# Substitutions in a nanobody against a putative pterin-4-alpha-carbinolamine dehydratase

The starting design is a 126-residue nanobody that sits against helices and the N-terminal loop of its target, a putative bacterial pterin-4-alpha-carbinolamine dehydratase. All structures and outcomes here are computational predictions, not assay results.

Target: MTEPRKLSDREIEAGLANLDRWELRDGRLRKQFTFRTFLRAIAFVNSVAYLAESAGHHPDITINYNKVTLRIITHSAGGLTDRDFSLASEIDAKLTTKLVIPPDEQKADSLTGDR

Starting nanobody: QVQLVESGGGLVQAGGSLRLSCAASGRTSGIKNMGWYRQAPGKQRELVAAISIFGFKRYGDFVKGRFTISRGNAKNTVYLQMNSLSVEDTAVYYCAAALKFFLVGSPILESDFDYWGQGTQVTVSS

Computed backbone of the complex, before any changes:
């Protein structure tokens, strides 16, 4: 039975170099994502939610119109762990090609296209 | 781009131990996970162990504490210490490397690994 351990400052520096524009802020991994529209920002949040549920590890999510700020920490470890870095990395991998679009928008587009 | 070379395989009596090594060379800076798989005749290839660049380790259920994965000081070499071997551990053991972090809490998939070694035979005699 193993849970990832709290990382040292040196390990955190190495991990940040392996991520795309995540930063250490107030002891958390932090990244802000900006979208063309509010609905695209919400779709991104939904994709993050699905990923976080599957991992059993959840970011703090702040939505300011078309900007989404994610902050990730492992509270039970009192710091950053492999869980934080792996979640951050997977979010980056999925952010541009796997957005979840609300079903009512999809159906509206389909009905419009029939006309 | 990345080459993986296994060593340490061979013939061992049941109850014995072996230590496998895997050295990565080439463009290794992107490696975020290394691990070991095995394939016995007529069976699917299965995860033995994986280790992240931070030292987080995961094992296949069949390992049951008998094997230990570790990483060398330079982090381009991984080891698999195999203790209490039985005839059921007879297989070809493959080193593998991944260019991505593995999401903790989700299964590690064979398709998550980008590079594979040639394999080394481990044979456990009764």
């Amino acid at each position: 039975m193993t849970e990832p351990r709290k990382l040292s400052d040196r390990e955190i520096e190495a991990g940040l170099a392996n991520l795309d524009r995540w930063e250490l802020r107030d002891g958390r991994l932090r990244k802000q994502f900006t979208f063309r529209t509010f609905l695209r920002a919400i779709a991104f949040v939904n994709s993050v939610a699905y990923l976080a549920e599957s991992a059993g590890h959840h970011p703090d999510i702040t939505i300011n119109y078309n900007k989404v700020t994610l902050r990730i920490i492992t509270h039970s470890a009192g710091g950053l762990t492999d869980r934080d870095f792996s979640l951050a990395s997977e979010i980056d991998a999925k952010l541009t090609t796997k957005l979840v679009i609300p079903p009512d928008e999809q159906k509206a587009d389909s009905l419009t296209g029939d006309r | 781009q990345v080459q993986l070379v296994e060593s340490g395989g061979g013939l061992v009596q049941a109850g014995g131990s072996l230590r496998l090594s895997c050295a990565a060379s080439g463009r290794t800076s992107g490696i975020k996970n290394m691990g070991w798989y095995r394939q016995a005749p007529g069976k699917q290839r299965e995860l033995v162990a994986a280790i992240s660049i931070f030292g987080f380790k995961r094992y296949g259920d069949f390992v049951k504490g008998r094997f230990t994965i570790s990483r060398g000081n330079a982090k381009n070499t991984v080891y698999l210490q195999m203790n209490s071997l039985s005839v059921e551990d007879t297989a070809v053991y493959y080193c593998a490397a991944a260019l991505k972090f593995f999401l903790v809490g989700s299964p590690i998939l064979e398709s998550d690994f980008d590079y594979w070694g040639q394999g080394t035979q481990v044979t456990v005699s009764s």

Numbering is sequential along each chain, with no antibody scheme. In CDR2, Phe54 lies against target Leu7, Glu11, Gly15, Asp82 and Phe85 and makes a backbone hydrogen bond to Arg5. Binder Phe56 covers the N-terminal loop, while Ser52 hydrogen-bonds to target Asp82. CDR3 meets the helices through Phe101, Leu103 and Val104, and Lys32 of CDR1 rests on target Asn18.

Each candidate is compared with its parent, the best design so far.

## Phe102 to Tyr

Binder Phe102 only grazes target Asp82 and Ser86. I'd call Tyr here a predicted loser by a wide margin, so Phe stays. The variant has no reliable pose, and such light contacts don't explain why one added hydroxyl costs so much.

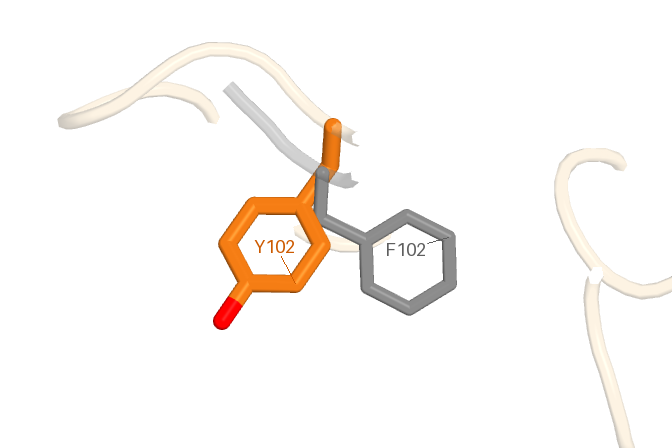
Phe102 to Tyr on the parent's pose, old side chain gray and new orange, with no target residue (otherwise blue) close enough to draw. Dashes in these pictures mark polar contacts in a single prediction; the text goes by what most predictions agree on, which may be fewer bonds.

## Phe56 to His

Binder Phe56 lies against target Thr2, Glu3, Pro4 and Asp82. My guess from the modelling is that His weakens binding, and it is dropped. His keeps Glu3 and Pro4 but loses the others, probably because a smaller, more polar ring covers this patch less well.

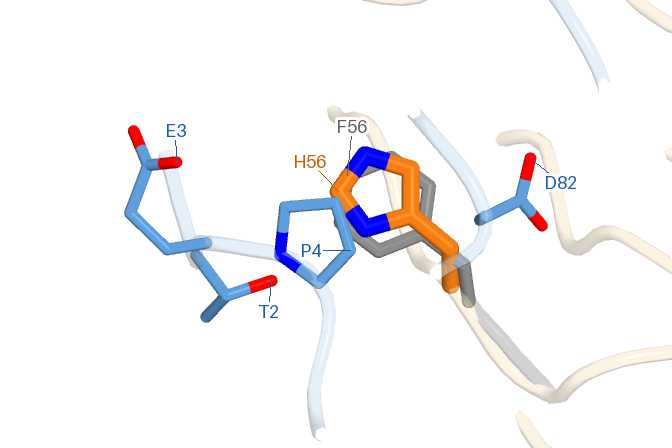
Phe56 to His, with target Thr2, Glu3, Pro4 and Asp82.

## Phe102 to Trp

This candidate enlarges the ring that brushes target Asp82 and Ser86. Trp is predicted to be strongly detrimental relative to the parent, which stands. No dependable pose emerges. Together with Tyr, this suggests that the position tolerates nothing larger than Phe.

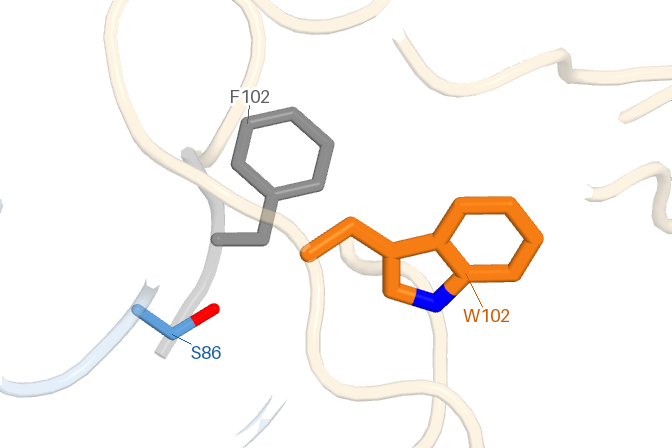
Phe102 to Trp, with target Ser86.

## Phe101 to Met

Binder Phe101 rests on target Asn18, Ser86 and Ser89. The Met variant is predicted to bind more tightly and becomes the parent. Met keeps both serines and trades Asn18 for target Phe85. Its flexible thioether chain plausibly settles against that aromatic ring more easily than a rigid phenyl can.

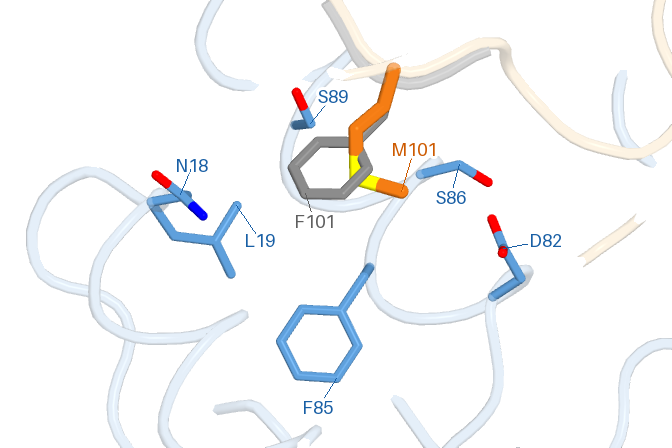
Phe101 to Met, with target Asn18, Leu19, Asp82, Phe85, Ser86 and Ser89.

## Leu109 to Arg

Leu109, in CDR3, has no lasting contact with the target. I'd call Arg neutral for predicted binding, and the parent keeps Leu. Arg finds no steady partner either, which may be why the added charge matters little.

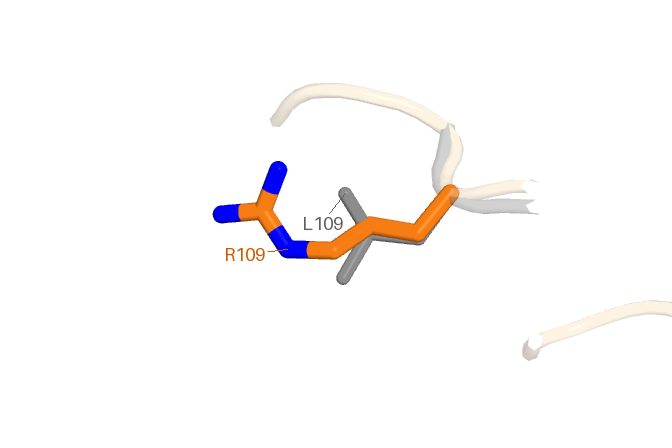
Leu109 to Arg, with no target residue near enough to draw.

## Lys57 to Ala

Binder Lys57 follows Phe56 in CDR2 but does not consistently touch the target. My computed guess is that Ala strengthens binding, so it is carried forward. Ala makes no steady contact itself, although binder Lys32 gains a hydrogen bond to target Asn18. The loops may settle differently, but the contacts don't show how.

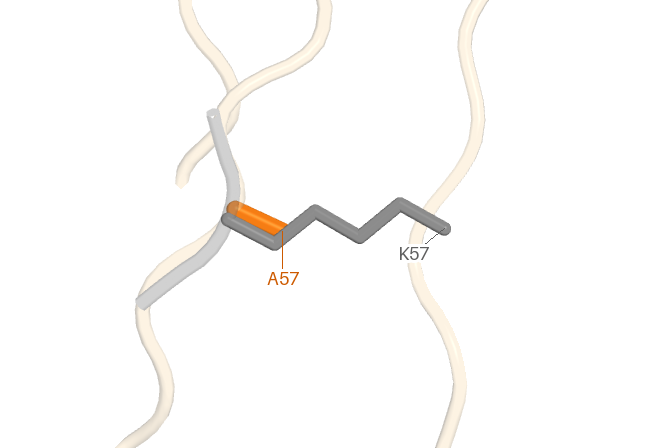
Lys57 to Ala, with no target residue within drawing range.

## Ser52 to Asp and Phe102 to Met

Binder Ser52 hydrogen-bonds to target Asp82, and binder Phe102 skims target Ser86. Replacing them with Asp and Met is expected to be highly detrimental, and neither is kept. The model cannot place this variant reliably. Repulsion between the new carboxylate and Asp82 is plausible, but neither substitution is tested alone.

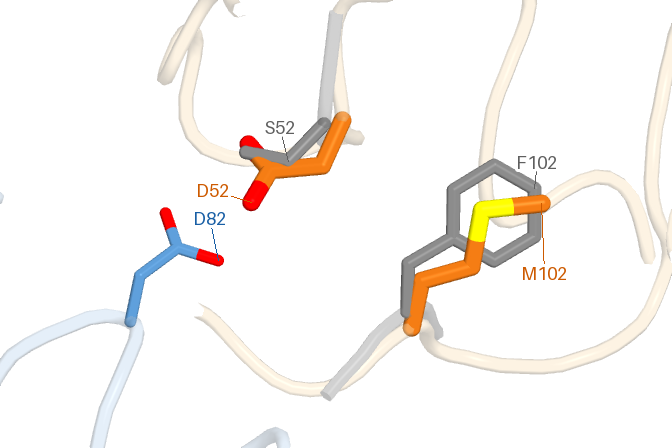
Ser52 to Asp and Phe102 to Met on the parent's pose, with target Asp82.

## Phe102 to Ile and Leu109 to Arg

Binder Phe102 just reaches target Ser86, while binder Leu109 has no regular partner. The variant with Ile and Arg is predicted to bind more tightly, and both enter the parent.

Ile still only grazes Ser86, and Arg holds no contact. Elsewhere, binder Lys100 gains a salt bridge with target Glu90, and binder Met101 picks up target Asn18. Arg alone is neutral in an earlier parent, so Ile is the likelier contributor, perhaps because a compact, beta-branched residue helps shape CDR3. A joint effect remains possible.

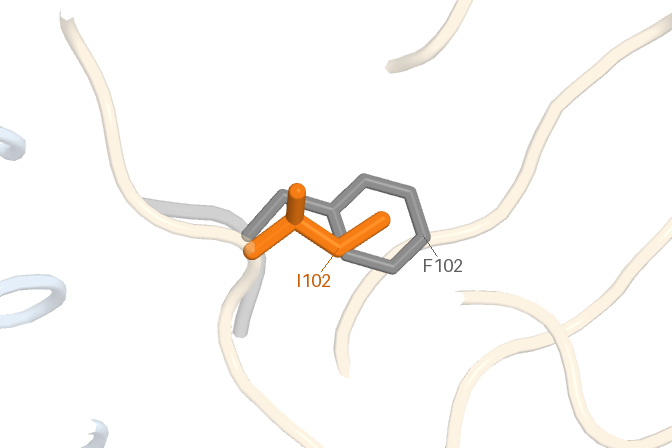
Phe102 to Ile, with no target residue close enough to show.

## Phe56 to Arg

Arg replaces the binder ring that spans target Thr2, Glu3, Pro4 and Asp82. I'd call it a heavy loser in the prediction, so Phe remains. Arg touches only Asp82, though binder Met101 adds target Leu19. As with His, coverage of the loop shrinks, suggesting that this patch favors a broad nonpolar face despite its acidic residues.

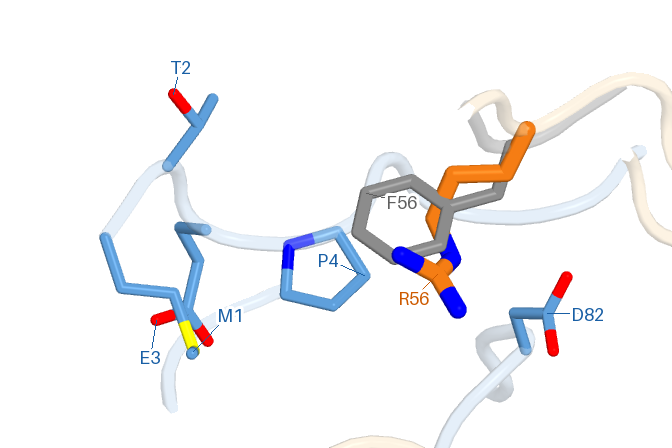
Phe56 to Arg, with target Met1, Thr2, Glu3, Pro4 and Asp82.

## Leu103 to Tyr

Binder Leu103 nestles against target Ala55, Leu87 and Glu90. My reading of the prediction is that Tyr greatly weakens binding, and Leu stays. There is no trustworthy pose to inspect, but a long, rigid phenol may not fit this partly hydrophobic spot between helices.

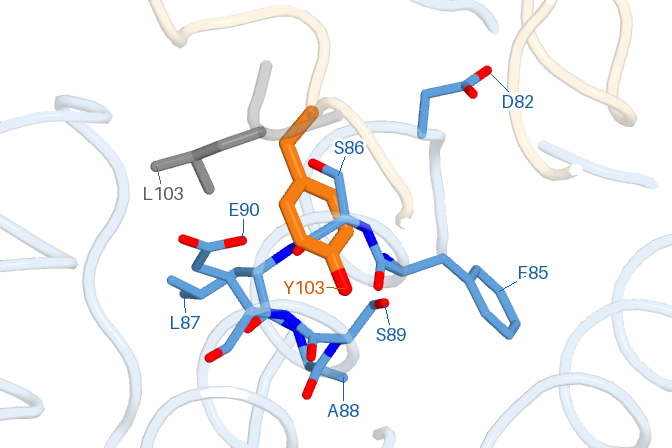
Leu103 to Tyr on the parent's pose, with target Asp82 and Phe85 through Glu90.

## Met101 to Thr

Binder Met101 now contacts target Asn18, Phe85, Ser86 and Ser89. Thr is computed to be severely detrimental relative to the parent and is set aside. Its placement is uncertain. A short, polar, branched side chain probably cannot span the surface that Met or Phe reaches.

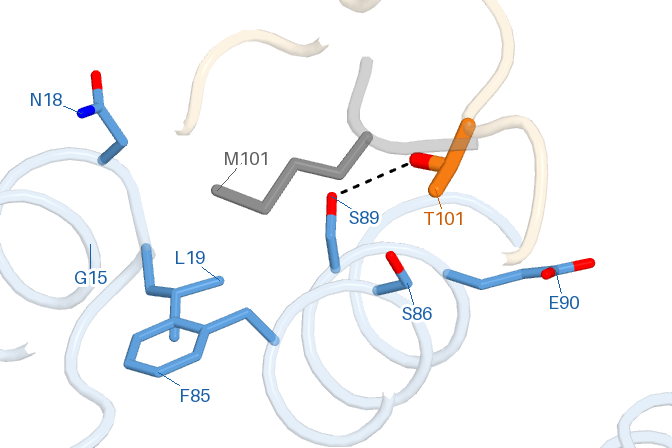
Met101 to Thr, with target residues including Asn18, Phe85, Ser86 and Ser89.

## Lys100 to Arg

Binder Lys100 forms the salt bridge with target Glu90. The Arg variant is predicted to bind about as tightly as the parent, which keeps Lys. Arg loses the bridge and only brushes target Ser89 and Ala93, so that ion pair seems dispensable.

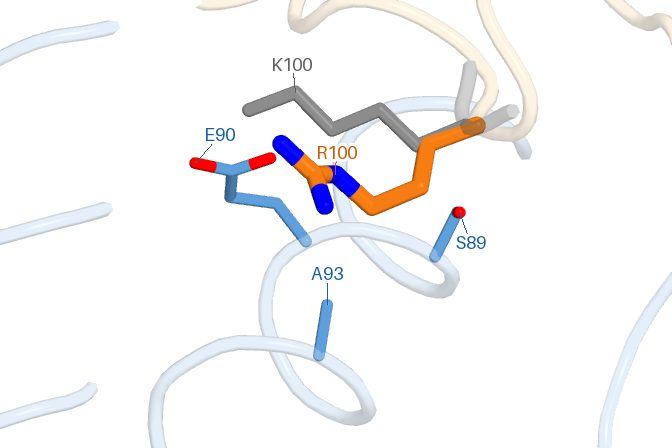
Lys100 to Arg, with target Ser89, Glu90 and Ala93.

## Val104 to Trp

Binder Val104 sits on target Asp82 and Arg83, with a backbone hydrogen bond to Ser86. I'd call Trp a big loser for modelled binding, and it is not kept.

Trp retains Arg83 and the hydrogen bond, loses Asp82, and reaches target Met1, Glu3 and Pro4. Binder Ile53 also meets target Asn18. Contact with a potentially mobile chain end may be poor compensation for the close fit of Val.

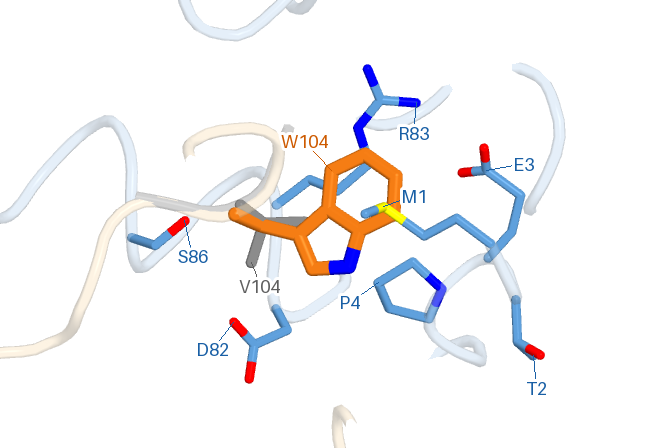
Val104 to Trp, with target Met1 through Pro4, Asp82, Arg83 and Ser86.

## Met101 to Leu

Leu replaces the binder Met lying across target Asn18, Phe85, Ser86 and Ser89. Going by the computation, my guess is that it sharply weakens binding, so Met stays. No convincing pose results. Leu is hydrophobic and similar in size, which points to shape: its shorter, forked chain may fit poorly where slender Met or flat Phe can lie.

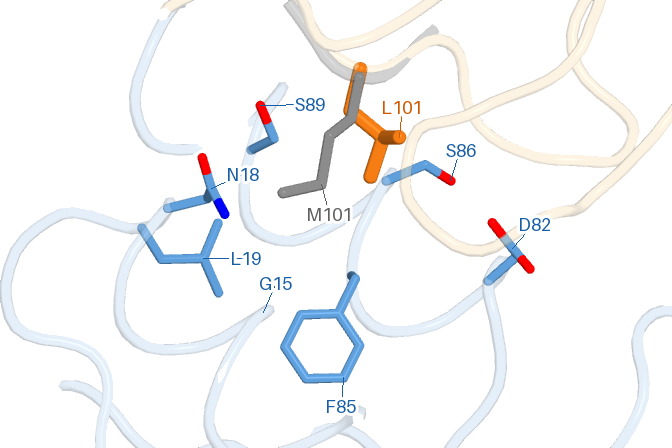
Met101 to Leu on the parent's pose, with target residues including Asn18, Phe85, Ser86 and Ser89.

## Arg58 to Tyr and Leu103 to Phe

Arg58, in CDR2, lacks a steady target partner, whereas binder Leu103 touches target Ala55, Leu87 and Glu90. Tyr and Phe together are expected to be very detrimental, leaving the parent unchanged. The binding geometry is unresolved. Crowding at position 103 would agree with the earlier Tyr result there, but the two substitutions cannot be separated.

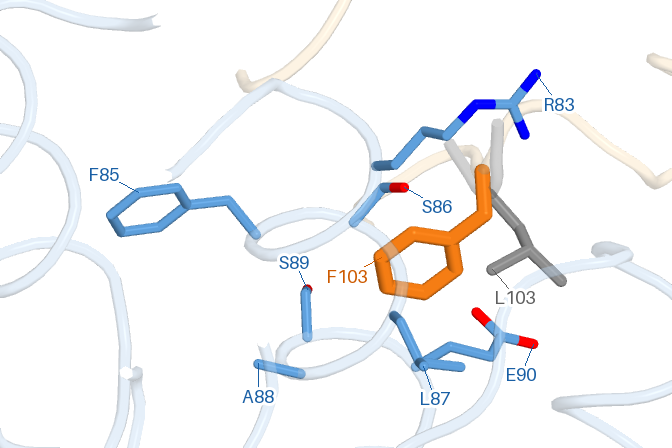
Leu103 to Phe on the parent's pose, with target Arg83 and Phe85 through Glu90.

## Gly105 to Tyr

Gly105, in CDR3, lightly touches target Ser54, Ala55 and Arg83. The Tyr variant is predicted to bind far less tightly, so Gly is retained. The variant has no reliable pose. There may be no room for a ring, or the loop may need the backbone freedom of glycine.

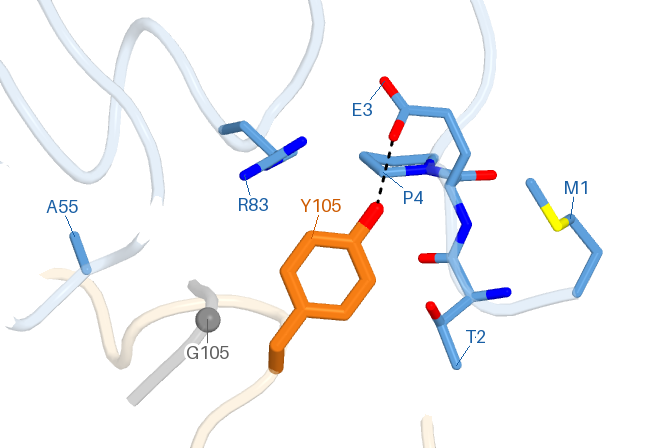
Gly105 to Tyr, with target Met1 through Pro4, Ala55 and Arg83.

## The best design and what this target wants

The best design carries Lys57 to Ala, Phe101 to Met, Phe102 to Ile and Leu109 to Arg. Its predicted binding is far better than that of the start, and its interface is modelled with confidence.

Best design: QVQLVESGGGLVQAGGSLRLSCAASGRTSGIKNMGWYRQAPGKQRELVAAISIFGFARYGDFVKGRFTISRGNAKNTVYLQMNSLSVEDTAVYYCAAALKMILVGSPIRESDFDYWGQGTQVTVSS

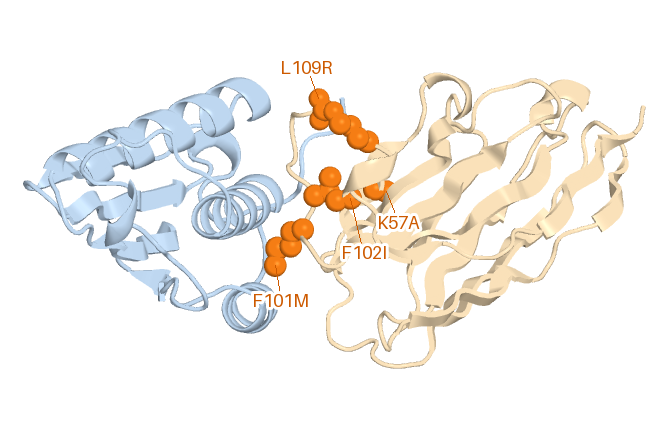
The whole complex, target pale blue and binder pale orange, with side chains that differ from the start as orange spheres.

In CDR2, the predictions favor Phe56 over His or Arg for covering the target's N-terminal loop. The modelled interface also rests on binder Phe54 and on hydrogen bonds from Ser52 to target Asp82 and from Lys32 to target Asn18, although none of these three is varied alone.

In CDR3, they favor closely fitting, non-aromatic side chains: long, flexible Met101 against target Phe85, Leu103 against target Ala55 and Leu87, and small Val104 against target Asp82 and Arg83, followed by Gly105. Binder positions with little direct contact matter too, with Ala preferred at 57 and probably Ile at 102. Position 100 accepts Lys or Arg, and 109 accepts Leu or Arg.

The predictions argue against Thr or Leu at binder position 101, against bulkier aromatics at 102 through 105 and, less certainly, against an acid facing target Asp82.